The binder covers a surface of purine nucleoside phosphorylase from Saccharospirillaceae that is made mostly of loops, with a few helical residues among them. Aromatic and small hydrophobic side chains lie there alongside histidines and charged groups. Every structure and every change in binding described here is computed, and none is measured.

Target sequence: MSFEYANWPLPDNVRAGWSDRIGGVSEGPFHGLNLGRHVADKPEHVALNRQHLAEQLLGRPSIAWLNQTHSTVVTEASQADSSKSQDASYSTDTKHACCVMTADCLPVFFWQHDGNKVAVAHAGWRGLADGILAETMAVFDQPEKVSCGIGPAISQANFQVGEDVIDAFSSWPEYRNFFRAQSQVGKYLADLPGLAKDQLLRLGASSVYLSELCSFDDATRFYSYRRDGVTGRMANLIWRVDESAG

The starting design, a 73-residue minibinder: VPTPEELIRSGNFLEFMLFLGRQNRARRREILERARSSSGLSPEARELLRAQLLELDEDGDDDEERRRRRRQD

Co-folded model of the target and the binder:
Amino acid sequence: MSFEYANWPLPDNVRAGWSDRIGGVSEGPFHGLNLGRHVADKPEHVALNRQHLAEQLLGRPSIAWLNQTHSTVVTEASQADSSKSQDASYSTDTKHACCVMTADCLPVFFWQHDGNKVAVAHAGWRGLADGILAETMAVFDQPEKVSCGIGPAISQANFQVGEDVIDAFSSWPEYRNFFRAQSQVGKYLADLPGLAKDQLLRLGASSVYLSELCSFDDATRFYSYRRDGVTGRMANLIWRVDESAG
Amino acid sequence: VPTPEELIRSGNFLEFMLFLGRQNRARRREILERARSSSGLSPEARELLRAQLLELDEDGDDDEERRRRRRQD
């Protein structure tokens, strides 16, 4: 079972990281540790993979699986509800892990420097443009005491987009810095990690760390929707541990 | 050879997704929209089609043919 802990300066009682596709029981286009239910993988394989992941987490928190629809809705992890659109969660307890699933979209991690509140948000280009990061930061009282991290996602070199995407960011200050025009008219390479980092800093985050891992480039480790179309999902998790468990 | 509509109605979701995965973006959208518009879908099929259309909409890379049609309108 492969889960990579983030190499960020987290509080001693905070853990963050992401799964990759290695291990697990899924087959075919979902080969490995697929955690996504709405991709036509076998439900029993996803259930086994989710169980295997949960058993490996330090402190064994209950994972708060969300119904992600590219919304801007943020929930407390203990109140995660698969019947509702929810694209981010936060937690102040040691019982639940905040979780978002990805296959190219940004997983954005938030932690308060004192280790008492954590969050994770799912940000594709639509959620990023619509303000999911602002909504997630708003659950913290003092942004200057919050650091952020961006896990594995699609890199600019692999994320060609059309005019609909760049138009969605046209009111963002200096937005052209995050798009590189291609020789084909109307096509751009979009830097979603860069846009997210810029948003977080403007929202007052103390620091923003990047994993610098590209889900598209590393097919042996990561599912990528842009690369494969029909594929599985990784989980991106942040949670608090009881210091006595340690 | 069953059509995509026959695959989704009969609950052959993996075969449907494998067929879909062999198509380019424009063709995937056509197949998903046609399947969603058909009658007799199970709740599970409707949810799969909805989820796949959300992912396709998030792709962000308009195909050349769709852009040409919009310009001509």

At the outset, binder helix 2 rests Met17 against the target's Ala40 and Val230, and Leu18 against its Pro29. Helix 4 supplies Leu48, Leu54 and the acidic Glu55, Glu58 and Asp59, and the loop after it passes the target's Gln160, Gly162 and Lys187. Each mutant is made from the parent, meaning the best design so far, and is compared with it.

## Mutant 1: D59N

D59N is predicted to be harmful. In helix 4, Asp59 forms a salt bridge and a backbone hydrogen bond with target Arg226. Asparagine still hydrogen-bonds to that arginine and leans on target Tyr225, but has no charge to pair. The missing salt bridge is a likely cause, although binder Asp61 also loses its hydrogen bond to target Gln160.

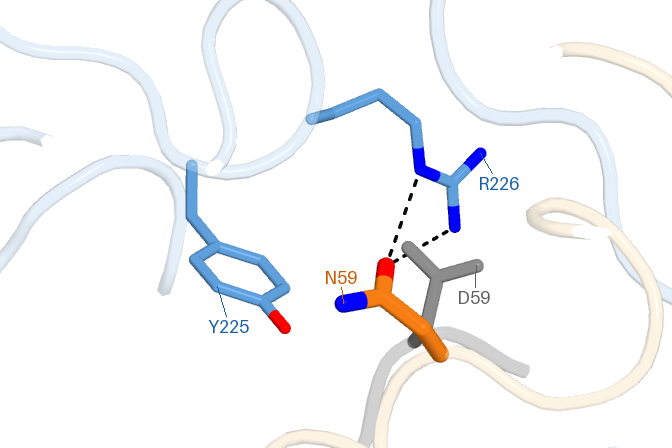
D59N, with the old side chain in gray, the new one in orange, and target Tyr225 and Arg226 in blue. Here and below, any dashes link polar atoms that lie close in one sampled model; the text goes by what most predictions agree on, which may be fewer bonds.

## Mutant 2: D59W

With D59W, predicted affinity is about unchanged, and the parent stays. Tryptophan exchanges the bonds to target Arg226 for contact with target Asp104, Cys105, Ile154, Phe159 and Tyr225. The binder shifts, and its Gln52, Glu58 and Gly60 lose hydrogen bonds to the target's His38, His70 and Gly162, respectively. Burying the large ring may roughly repay these polar losses.

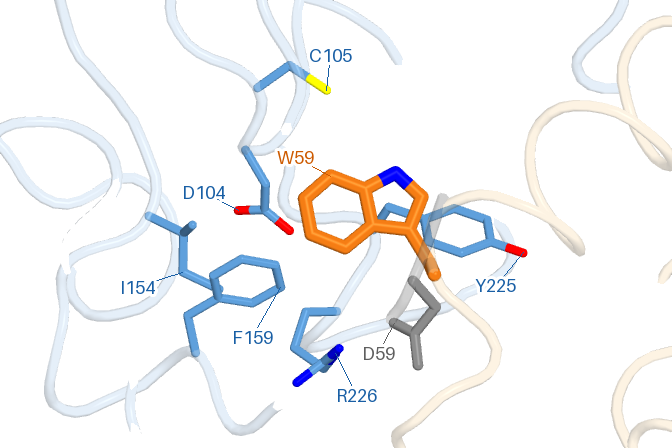
D59W among target Asp104, Cys105, Ile154, Phe159, Tyr225 and Arg226.

## Mutant 3: D63L

D63L scores below the parent. Asp63, in helix 5, only grazes target Lys187, whereas leucine settles against it, and the hydrogen bond from binder Asp61 to target Gln160 disappears. An acid probably suits the surroundings of this lysine better than added nonpolar contact does.

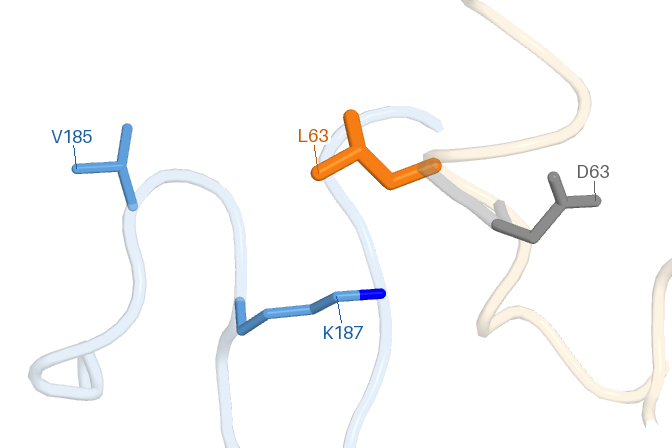
D63L near target Val185 and Lys187, with the old binder overlaid on the new pose.

## Mutant 4: E58W

Predicted affinity falls sharply with E58W. From helix 4, Glu58 hydrogen-bonds to the target's His70 and to the backbone of its Trp125 and Arg126, and forms a salt bridge with that arginine. Tryptophan keeps a backbone hydrogen bond to Trp125 and reaches target Asp104, Cys105, Phe159 and Tyr225, but cannot replace the carboxylate's bonds. The binder also moves, and its Asp61 lets go of target Gln160 and Lys187. Wider packing appears to be a poor trade for this polar network.

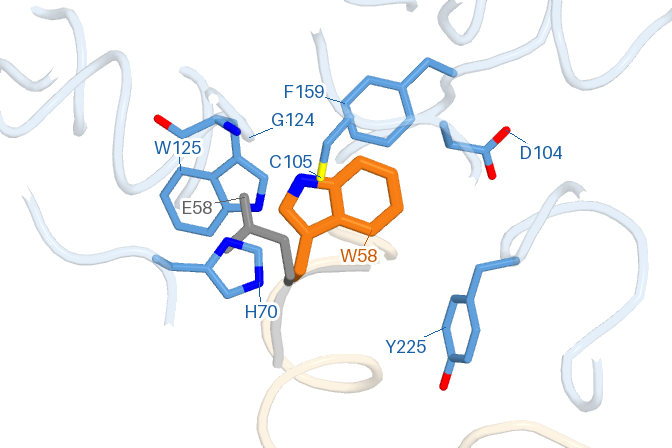
E58W with target His70, Trp125, Phe159, Tyr225 and their neighbors.

## Mutant 5: L48N/D61E

L48N/D61E is a far poorer predicted binder. Leu48 of helix 4 lies against target Val39 and Ala40, a nonpolar patch that asparagine hardly reaches. In the binder's loop, the longer Glu61 pairs with target Arg226, abandoning the bonds that aspartate makes to target Gln160 and Lys187. Binder Ala51 gains contact with target His38. The lost packing, the redirected acid or both could be responsible.

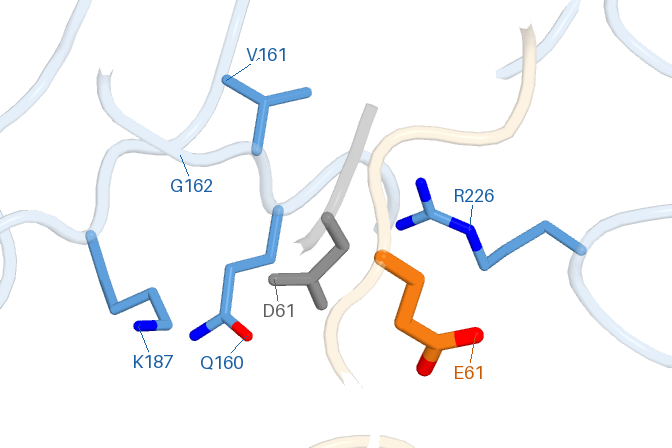
D61E with target Gln160, Val161, Gly162, Lys187 and Arg226.

## Mutant 6: G21A/E33M

G21A/E33M is predicted to be helpful and becomes the parent. Position 21 of helix 2 just brushes target Val230 as either glycine or alanine, and position 33 of helix 3 has no lasting target contact before or after. The contacts do not explain the gain. Alanine favors a helix more than glycine does and may steady helix 2, but neither mutation is tested alone.

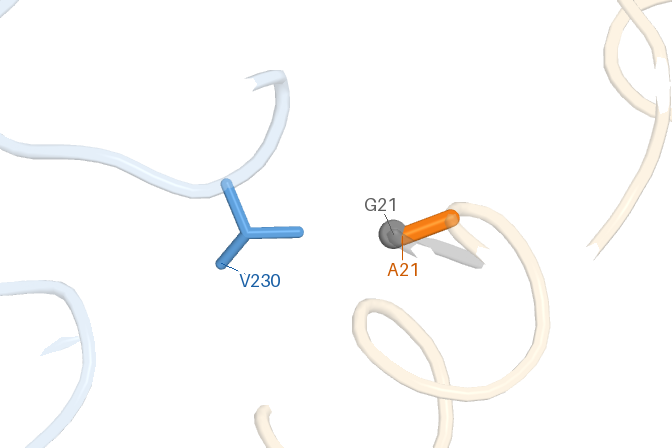
G21A beside target Val230.

## Mutant 7: D59N

D59N, now made on the G21A/E33M parent, is inferior by the score. Asparagine meets target Tyr225 and hydrogen-bonds to target Arg226, this time keeping the backbone bond, yet the salt bridge is gone. Binder Gly60 and Asp61 lose their hydrogen bonds to target Gly162 and Gln160, while binder Arg50 gains one to target Asn67. The same result in two backgrounds suggests that a side chain this small needs its charge here.

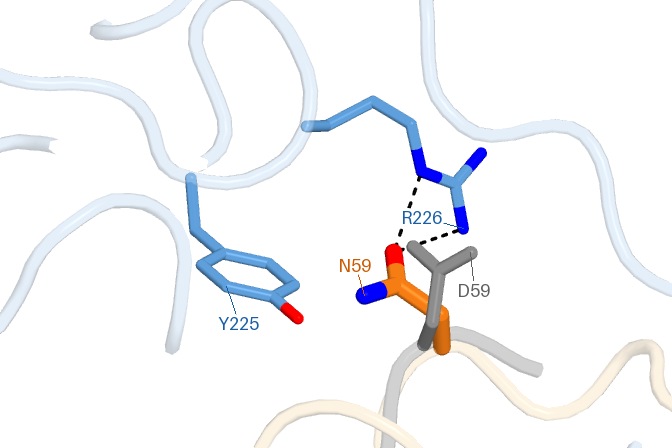
D59N next to target Tyr225 and Arg226.

## Mutant 8: E47S/R50S

E47S/R50S is predicted to be harmless, but is not carried forward. Shortening these helix 4 residues loosens the contact of position 47 with target His38 and ends the faint one between position 50 and target Asn67. Binder Ala51 now meets His38. A like-charge approach appears between binder Arg67 and target Arg226, and another vanishes between binder Asp62 and target Asp164. Neither replaced side chain seems essential.

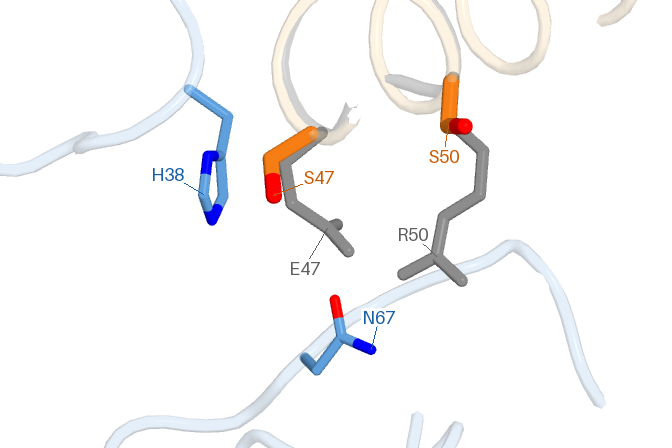
E47S/R50S with target His38 and Asn67.

## Mutant 9: G60M/R66Y

Predicted affinity falls with G60M/R66Y. Gly60, in the loop after helix 4, makes a backbone-to-backbone hydrogen bond with target Gly162; methionine loses it and lies against target Trp125 and Asp164. In helix 5, Arg66 skims target Glu163, whereas tyrosine rests on target Gln160, which loses its hydrogen bond to binder Asp61. Glycine may permit a loop shape that methionine resists, though the tyrosine could share the blame.

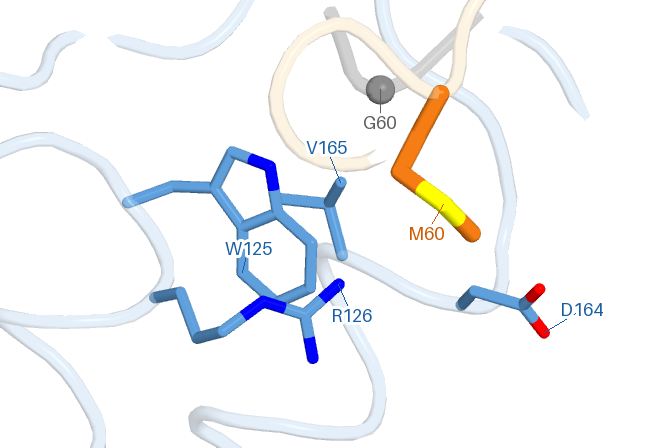
G60M with target Trp125, Arg126, Asp164 and Val165.

## Mutant 10: L14Y

L14Y is a better predicted binder and joins G21A/E33M in the parent. Leu14 of helix 2 contacts target Pro29 and Phe30, while tyrosine keeps Phe30 and extends to target Asp41 and Lys42. A ring with a polar tip plausibly suits this mixed aromatic and charged patch. The surrounding packing also changes and may contribute: binder Leu18 and Ala21 close on target Pro29, and Ala21 on target Val230. Meanwhile, binder Phe13 and Met17 ease off target Ala40, and binder Glu47 off target His38.

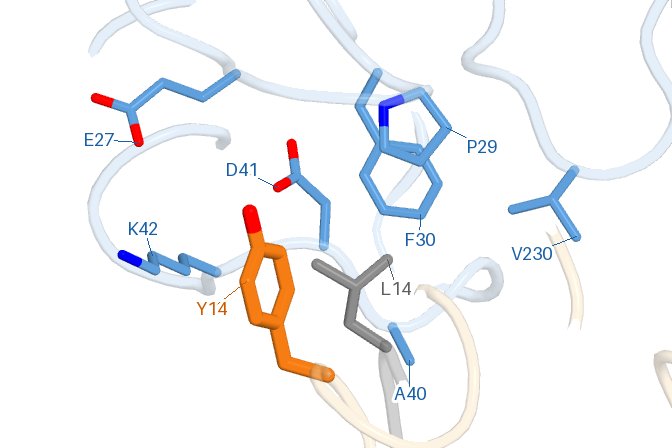
L14Y with target Pro29, Phe30, Asp41, Lys42 and nearby residues.

## Mutant 11: R67D

R67D scores level with the parent and is not kept. Arg67 of helix 5 makes only glancing contact with target Gln184, and aspartate finds no steady partner. The position is probably too peripheral for a charge reversal to matter.

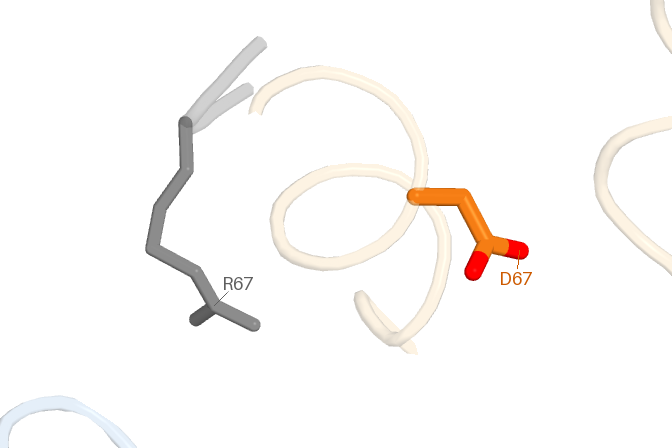
R67D, with the old binder overlaid on the new pose and no target residue near enough to draw.

## Mutant 12: R28K/L56K

R28K/L56K is predicted to be very harmful. In helix 3, either residue at position 28 sits loosely by target Gly229 and Val230. In helix 4, Leu56 grazes target Tyr225, and Lys56 makes a backbone hydrogen bond to it. These contacts do not account for so large a loss. Lysine at 56 might disturb the binder's own packing or add unwelcome positive charge near the target's arginines, but its effect cannot be separated from that of R28K.

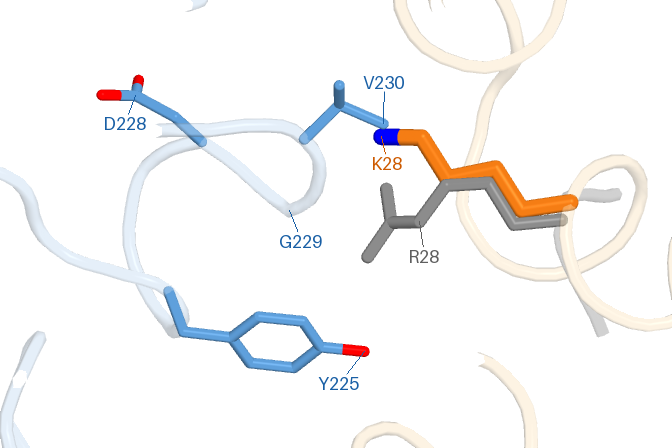
R28K with target Tyr225, Asp228, Gly229 and Val230.

## Mutant 13: A51S

A51S leaves predicted affinity about where it is, so alanine stays. In this parent, Ala51 of helix 4 has no steady target contact, and serine only just reaches target His38. The added hydroxyl appears to find nothing useful to bond with.

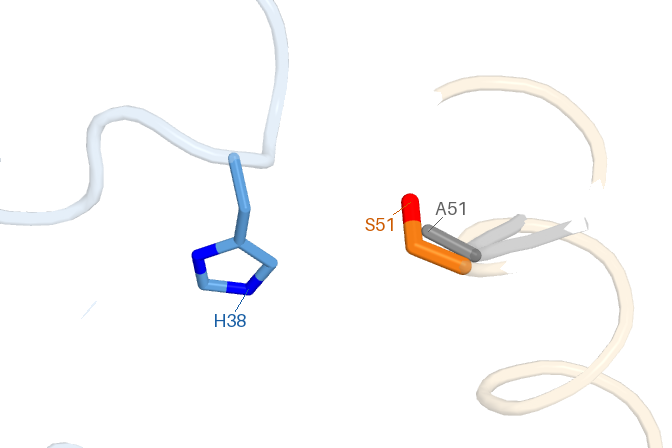
A51S beside target His38.

## Mutant 14: L20F/E55W

L20F/E55W scores far below the parent. Phenylalanine at position 20 of helix 2 firms up a marginal contact with target Val230. In helix 4, Glu55 lies against target Tyr225 and forms a salt bridge with target Arg233; tryptophan keeps the tyrosine contact and adds target His38 and Val39, but forfeits the bridge. Binder Met17 regains target Ala40, and binder Leu56 gains a backbone hydrogen bond to Tyr225. The lost charge pair is the likeliest cause, though neither mutation is isolated.

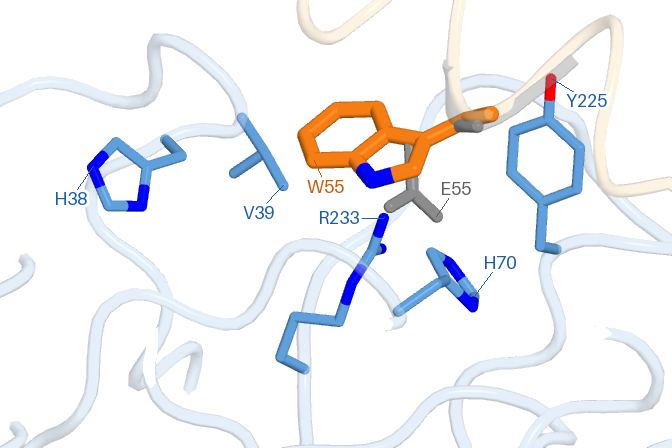
E55W with target His38, Val39, His70, Tyr225 and Arg233.

## Mutant 15: R66H

R66H is neither superior nor inferior by the score, and the parent is retained. Neither arginine nor histidine holds a target contact from this helix 5 position, which probably explains the indifference.

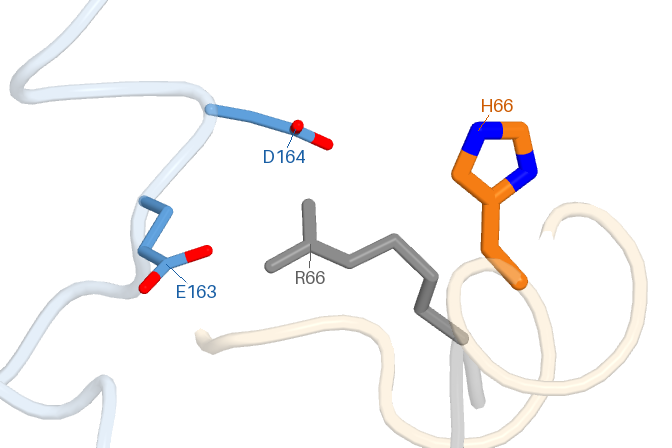
R66H with target Glu163 and Asp164.

## Mutant 16: F13L/S38L

F13L/S38L is predicted to be harmless and is not adopted. Position 13 of helix 2 stays at the fringe of target Ala40, and the binder's loop position 38 has no persistent contact either way. The interface seems to depend little on these side chains.

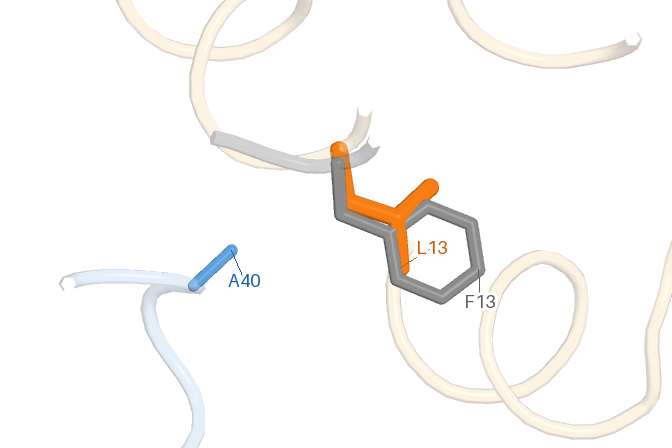
F13L near target Ala40.

## Mutant 17: D57E

D57E scores much like the parent and is set aside. Both acids make only slight contact with target Trp125 from helix 4. The charge is conserved, and the extra length apparently reaches nothing new.

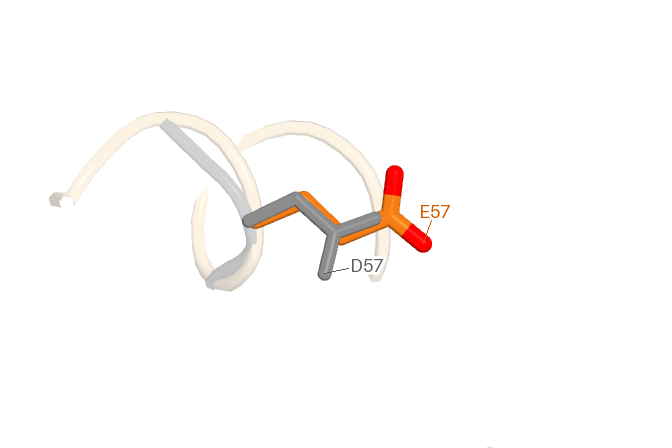
D57E, with no target residue close enough to be shown.

## The resulting design

The best design overall carries L14Y/G21A/E33M. It is a far better predicted binder than the starting design, and its interface is modelled with confidence.

Final sequence: VPTPEELIRSGNFYEFMLFLARQNRARRREILMRARSSSGLSPEARELLRAQLLELDEDGDDDEERRRRRRQD

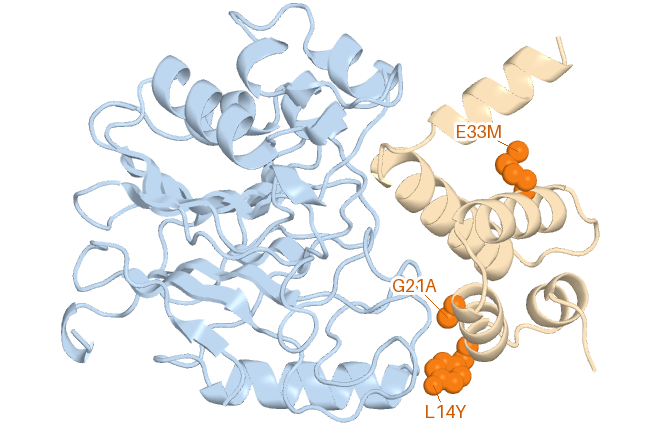
The whole complex, with the target pale blue, the binder pale orange and the side chains of L14Y/G21A/E33M as orange spheres.

## What this target wants

The predictions favor an acidic helix 4, with binder Glu55, Glu58 and Asp59 paired to target Arg233, Arg126 and Arg226, respectively. Just beyond it, they favor keeping binder Gly60 bonded to the backbone of target Gly162, and binder Asp61 and Asp63 beside target Lys187.

Hydrophobic side chains complete the favored interface: binder Leu48 on target Ala40, binder Leu54 on target Thr69 and His70, and binder Met17, Leu18 and Ala21 over target Pro29 and Val230. Tyrosine at binder position 14, spanning target Phe30, Asp41 and Lys42, is the only mutation predicted to help on its own; Ala21 and Met33 are supported as a pair. Binder positions 13, 38, 47, 50, 51, 57 and 67 tolerate the substitutions tried, and position 66 accepts histidine.

The predictions argue against trading the binder's interface acids for neutral or bulky residues, even when packing increases. Tryptophan at 59 merely breaks even, and at 58 it is very costly. Polar replacements for binder Leu48 or Leu56, tryptophan at 55 and a large residue at 60 also look worth avoiding, although that evidence comes only from double mutants.